# Mutating a nanobody against a ferritin-like protein

Our target was a ferritin-like domain-containing protein from Cystobacterineae.

Target sequence: MSCEAPLVCDGRRPEGLCSDGAVAKGTPVLGALFAKMAHLEAASVPAFERLAEELAGHGAPEHLVRAARRSAKDEVRHAEAMESLARRHGAPMPELQVQPFQPRSLEALAIENAVEGCVRETYGALLAGWQARSAEDAQVRESLGTIAPDELRHAELSLAIDAWAMEQLSPEARERVNAARREAWRQLEQDASASHLPDEVVRLSGLPSADVASRLVRALASELMPGALA

Starting nanobody: QWQLVESGGGLVQAGGSLRLSCTASGFSIFLYPMGWYRQTAGNEREWVAFIGFLSSTNYADSVKGRFTISRDNAKNTVYLQMNSLKPEDTAVYYCATKPLTDDGKRSWGQGTPVTVSS

Here is the predicted structure of the unmutated complex.
Amino acid sequence: MSCEAPLVCDGRRPEGLCSDGAVAKGTPVLGALFAKMAHLEAASVPAFERLAEELAGHGAPEHLVRAARRSAKDEVRHAEAMESLARRHGAPMPELQVQPFQPRSLEALAIENAVEGCVRETYGALLAGWQARSAEDAQVRESLGTIAPDELRHAELSLAIDAWAMEQLSPEARERVNAARREAWRQLEQDASASHLPDEVVRLSGLPSADVASRLVRALASELMPGALA
Amino acid sequence: QWQLVESGGGLVQAGGSLRLSCTASGFSIFLYPMGWYRQTAGNEREWVAFIGFLSSTNYADSVKGRFTISRDNAKNTVYLQMNSLKPEDTAVYYCATKPLTDDGKRSWGQGTPVTVSS
């Protein structure tokens, strides 16, 4: 029997992330959701700091490096906003554990950027805006309304990094990056379809039901990588 | 309630330019693919241009290279820059949201007339 945790895409998962944002048994479901969102936002801080370091090390244009550093600062504010929502709904803050990283090849960086940025953060930006419109809870609408423009800029940054990296990579490496991107769309749709939330949580948080979430992922994939979900 | 209001239409000579605006209220265009359509009397609305979630753009073949769709999220406004206008571009121009899902109903503006004279 599958008990699925809510799908959260409000940030970038750094390599070496060991914690999962789980909270104590008995925590109210809405609070657990916001705690998981806060955890991913917090994890995004080292993810973007490391991204900036790796971009610089590979000679990326300075404006991409600066944008990654700015994105790390955005994620601090986003983590604080989600933590505030979690506390209001009775959730303790889960600990964040990220193992040390070593700078990686350009291909490894490009794969992570395609999966975490181009696919997952793009959906996360859509979700933030969707929640800002759909949530019954006024504080959720306000918080996500503030966050959504930042998340759109993070998604746009991911596409710019992808374009730059793909120009540098061999044809064989580009194909591996595109294969990873395609698999990320497939996995995201599968995760969205499996994400079952109580009706009250859907209504209050503004997250889409599994059926609607699957349709949203399919719509984005159709726009951004036609044929990925054939 | 969601509303879309087009403006910027008018009379222009062939070869001229116009810039149409579509301002949304009641929702954020940030989230929704937006499109421009046009209609002549007695015909169905014809798709003209589309701008997607991450500002990807597509155009009907008849306008490609001459028209440019763009948006300003801060002003909640989508634009259609129409250059090198031809008499066959004469129509009422509508903006609309493109549905993201089957239950995303398309919203339309009232239209702005464009007349291109010889």

Every structure and outcome here was computed, and none was measured.

## 1. Phe30→Met + Gly52→Lys + Phe53→Gln

This mutant, altered in binding loops CDR1 and CDR2, scored far below the starting design, our initial reference. Phe30 had rested on target Ala148, Pro149 and Leu152, and Phe53 on a patch including target Leu126, Leu152 and Leu220. The mutant could not be placed reliably, so lost hydrophobic packing was only a plausible explanation.

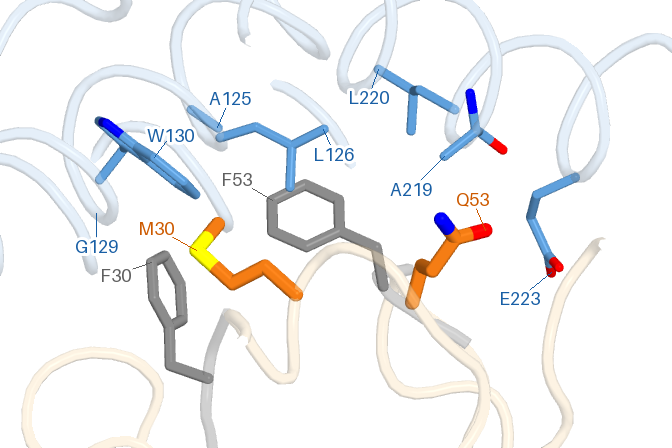
Phe53→Gln and Phe30→Met near target Leu126, Gly129 and Leu220, with old side chains gray, new ones orange and target residues blue. Here and below, any dashes link polar atoms that lie close in one sampled model; the discussion ignores those that don't recur across predictions.

## 2. Pro99→Leu

With this CDR3 mutation, computed binding went down sharply. Pro99 had no lasting contact with the target, yet the mutant had no convincing docking position. Proline restricts the backbone, so it may have been shaping the loop.

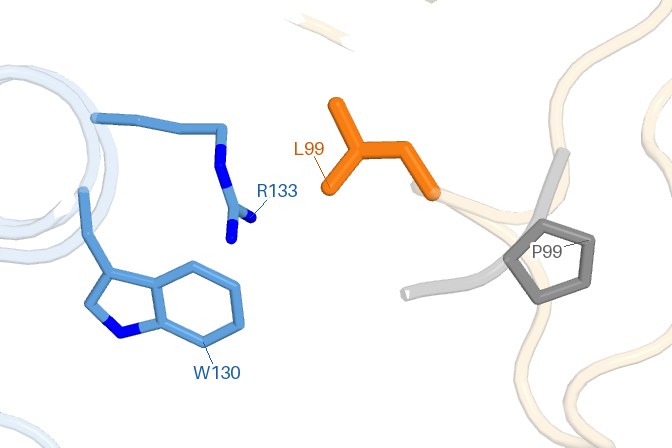
Pro99→Leu, overlaid on the reference pose, near target Trp130 and Arg133.

## 3. Leu31→Ile + Gly52→Ser + Ser56→Lys

These mutations came out far ahead in the prediction and became the reference. In CDR1, Leu31 had touched target Gly129, while Ile31 also reached Leu126 and Trp130 on that helix. In CDR2, Ser52 gained a hydrogen bond to target Glu223 as position 56 lost its own.

Binder Leu100 picked up target Trp130, although binder Trp2 and Phe53 gave up some contacts. Better helix packing probably helped, but no mutation could be credited alone.

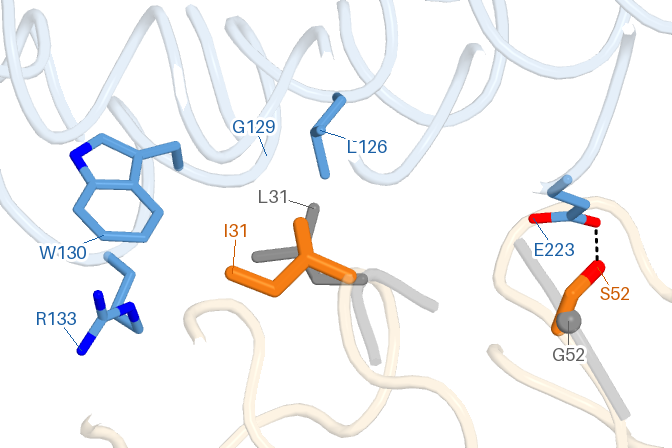
Leu31→Ile and Gly52→Ser with target Leu126, Gly129, Trp130 and Glu223.

## 4. Pro99→Leu

Repeated on the new reference, this mutation was predicted to be severely damaging. Again a proline with no steady target contact was removed, and again the binding mode became uncertain, consistent with a structural role.

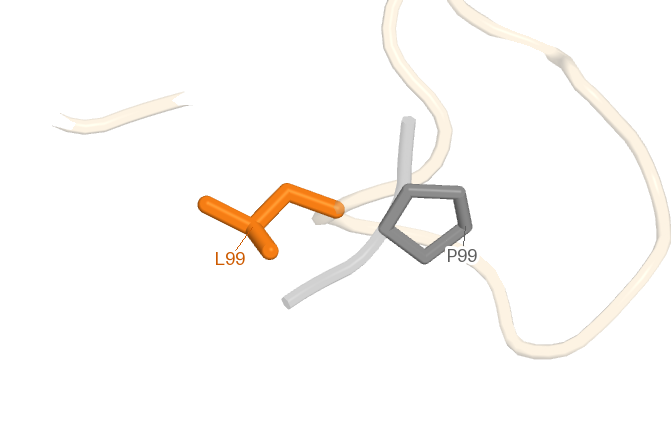
Pro99→Leu, overlaid on the reference pose, with no target residue close enough to draw.

## 5. Thr101→Tyr

Predicted affinity increased with this CDR3 mutation, and it was carried forward. Threonine had touched only target Arg215, whereas tyrosine lay against Val212, Arg215 and Leu216. Its broad ring presumably covered more of that helix's nonpolar surface. Binder Ile31 also gained contact with target Arg133, and binder Leu100 with target Leu216.

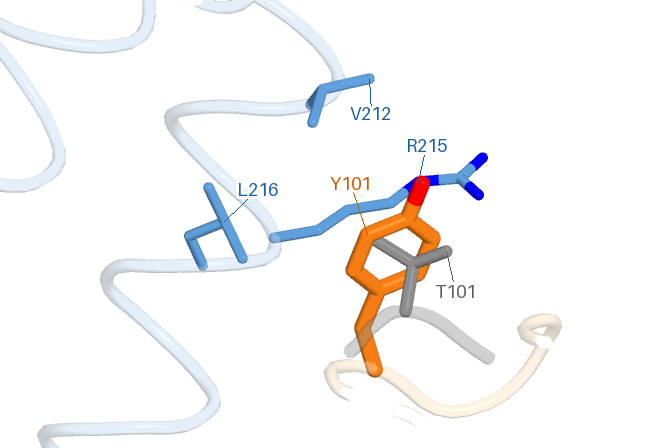
Thr101→Tyr beside target Val212, Arg215 and Leu216.

## 6. Tyr32→Gly + Phe53→Val + Leu100→Ile

Changing all three loops put this mutant far behind in the prediction. Tyr32 had only grazed target Arg133, but Phe53 had covered target Ala125, Leu126 and Leu152, and Leu100 had met target Trp130 and Leu216. Shrinking or reshaping those hydrophobic side chains may have spoiled the fit, though there was no dependable structure to check.

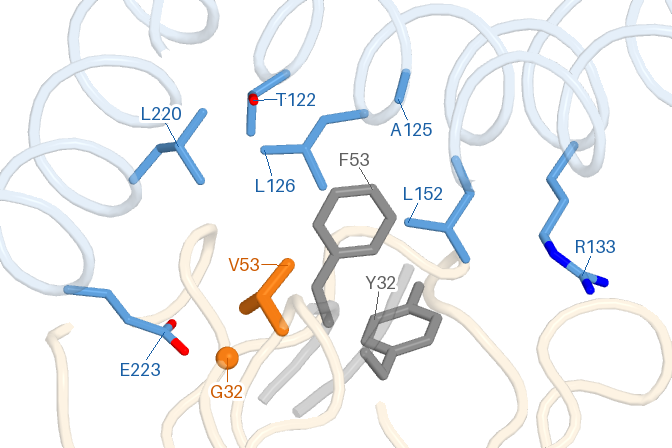
Phe53→Val and Tyr32→Gly with target Ala125, Leu126, Arg133 and Leu152.

## 7. Ile31→Tyr

Tyrosine here scored far below the reference. Ile31 had nestled against target Leu126, Gly129, Trp130 and Arg133. The mutant's placement was uncertain, but a bulky ring was probably too much for the shallow hollow over that glycine.

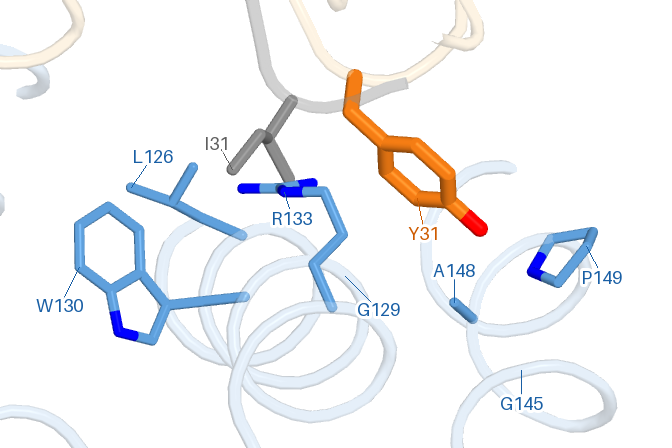
Ile31→Tyr among target Leu126, Gly129, Trp130 and Arg133.

## 8. Tyr32→Asp

At the next CDR1 position, aspartate sent computed binding up, giving a new reference. Where tyrosine had brushed target Arg133, Asp32 formed a salt bridge, and framework Trp2 of the binder regained its contact with that arginine. A negative charge apparently suited this positive neighbour better than a loosely engaged ring.

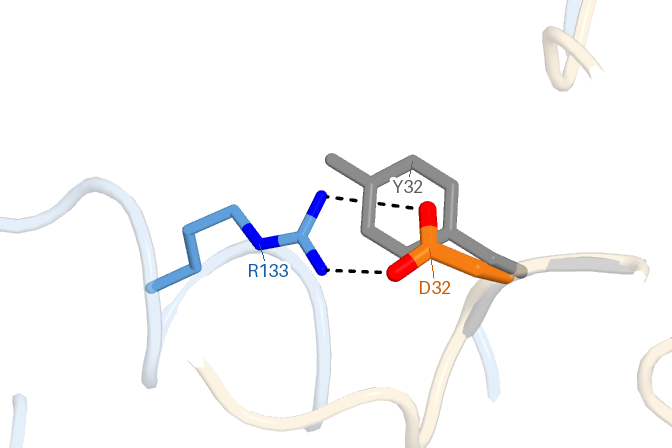
Tyr32→Asp beside target Arg133.

## 9. Ser28→Thr + Asp32→Pro + Ser52→Val

Together, these mutations decreased predicted affinity greatly. Target Arg133 lost both its backbone hydrogen bond with Ser28 and its salt bridge with Asp32. Val52 still touched target Glu223 but had no hydroxyl to bond with it.

The nanobody shifted, and its Ile31 left target Trp130 and Arg133. New packing by binder Phe53 and Leu54 seemed too little to offset these losses.

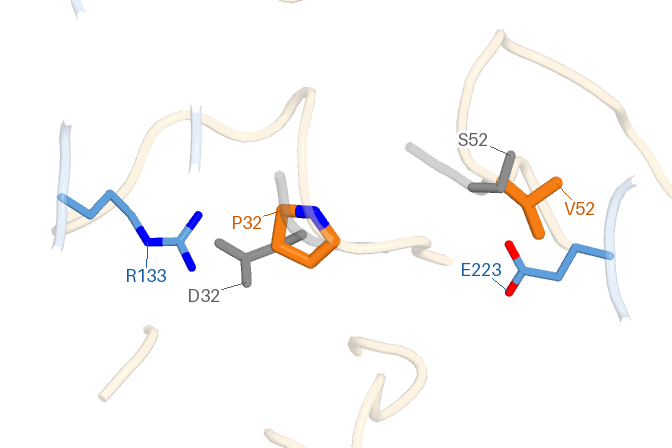
Ser52→Val and Asp32→Pro with target Arg133 and Glu223.

## 10. Ser28→Gly + Phe30→Tyr + Lys56→Asn

The prediction left this mutant far behind the reference. Tyr30 hydrogen-bonded to the backbone of target Gly129, and Asn56 to target Glu223. However, position 30 no longer covered target Pro149 and Leu152, while target Arg133 lost its bond with position 28 and its contact with binder Trp2. The added hydrogen bonds apparently did not compensate.

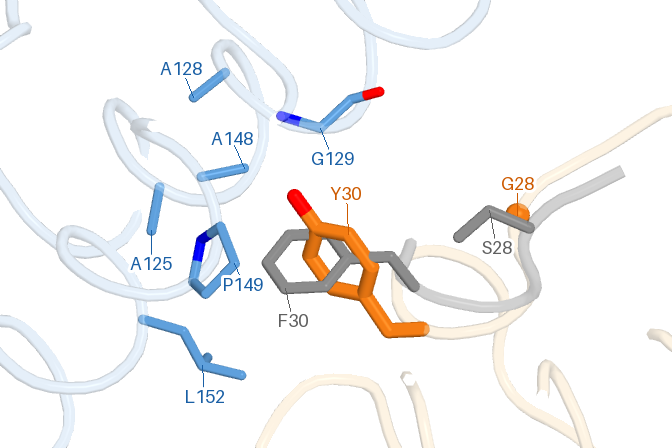
Phe30→Tyr and Ser28→Gly with target Gly129, Ala148, Pro149 and Leu152.

## 11. Phe30→Met + Gly104→Asp + Arg106→Ile

Computed binding went down for this combination. Met30 kept target Ala148, Pro149 and Leu152 but lost Gly129, and binder Leu100 slipped off target Trp130. CDR3 positions 104 and 106 had no persistent target contact before or after, so the contacts could not reveal their part.

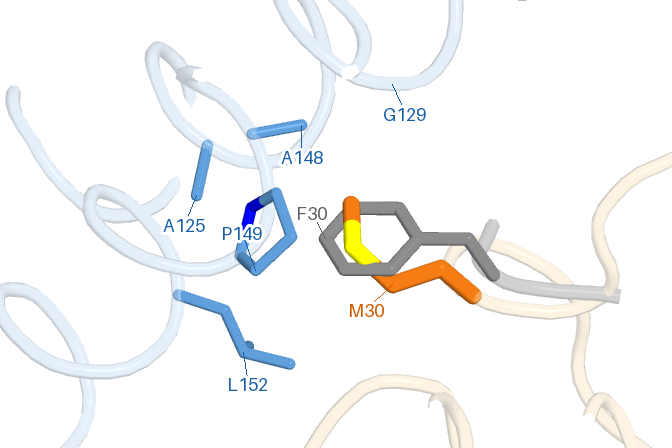
Phe30→Met near target Gly129, Ala148, Pro149 and Leu152.

## 12. Ile31→Val

Trimming this side chain by one carbon was predicted to be damaging. Valine retained target Leu126, Gly129 and Trp130 but fell short of Arg133, and binder Leu100 lost target Trp130. The smaller residue probably underfilled the site.

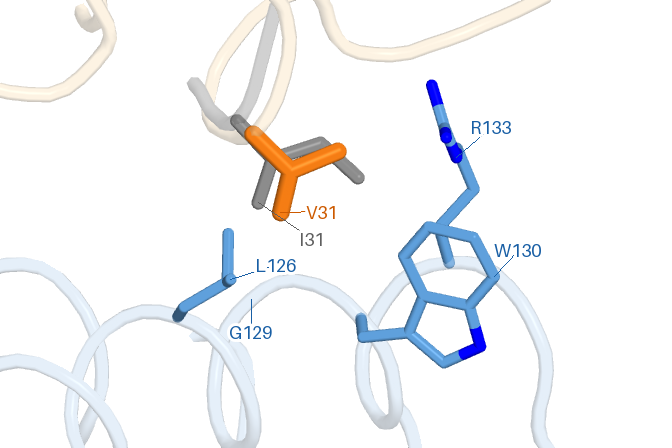
Ile31→Val with target Leu126, Gly129, Trp130 and Arg133.

## 13. Phe30→Gly + Leu100→Ile + Gly104→Asp

This mutant scored far below the reference. Without its ring, position 30 kept only a glancing contact with target Leu152. Position 100 traded target Trp130 and Leu216 for Leu126 and Ala219. The missing ring was a likely contributor, although its effect was not isolated.

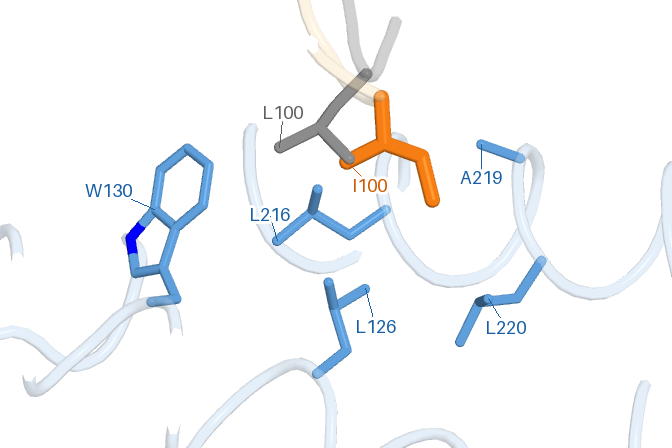
Leu100→Ile among target Leu126, Trp130, Leu216 and Ala219.

## 14. Ile31→Met

With methionine here, predicted affinity decreased steeply. Met31 reached target Leu126, Trp130 and Arg133 but missed Gly129, and binder Phe30 lost target Pro149. Alongside tyrosine and valine, this suggested that the site preferred both isoleucine's size and its branched shape.

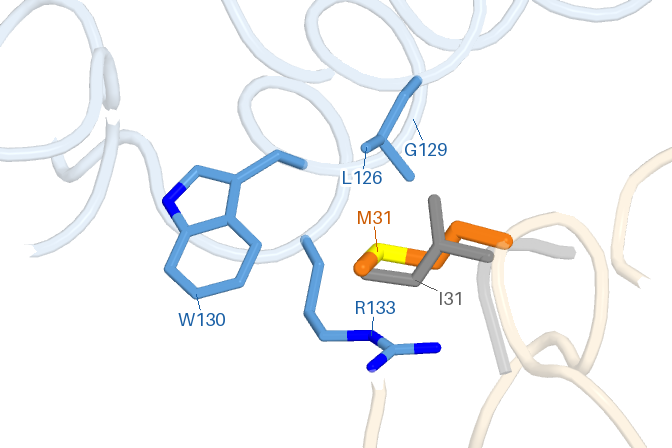
Ile31→Met with target Leu126, Gly129, Trp130 and Arg133.

## What this target wanted from a binder

The best design was mutant 8, which came out far ahead of the start in the prediction. It carried Leu31→Ile + Tyr32→Asp + Gly52→Ser + Ser56→Lys + Thr101→Tyr, and its interface was modelled with confidence.

Final nanobody: QWQLVESGGGLVQAGGSLRLSCTASGFSIFIDPMGWYRQTAGNEREWVAFISFLSKTNYADSVKGRFTISRDNAKNTVYLQMNSLKPEDTAVYYCATKPLYDDGKRSWGQGTPVTVSS

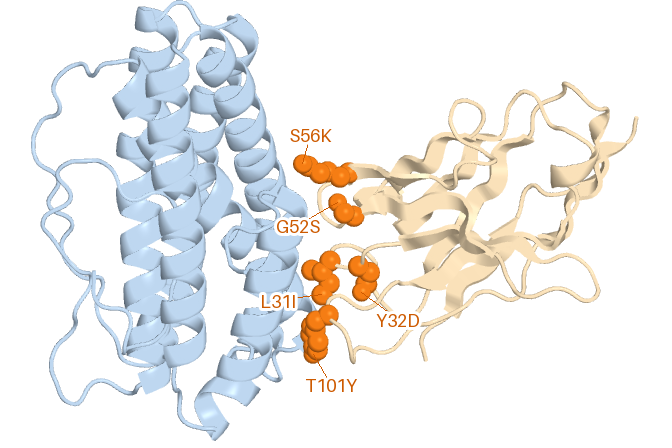
The final complex, with the target pale blue, the binder pale orange and the mutated side chains as orange spheres.

The predictions favored closely fitted hydrophobic side chains on the target's helices. The clearest cases were binder Ile31 over target Gly129 and Trp130, and binder Tyr101 along target Val212, Arg215 and Leu216. Binder Phe30, Phe53, Leu54 and Leu100 completed that surface, though Leu54 was never varied and the others changed only in combinations.

Around this core, they favored partners for the target's charges: binder Asp32 for Arg133 and, less certainly, binder Ser28 for the same arginine and Ser52 for Glu223.

They argued against replacing binder Pro99 with leucine, resizing or unbranching Ile31, and combinations that removed either phenylalanine or those polar partners, even when new contacts appeared elsewhere.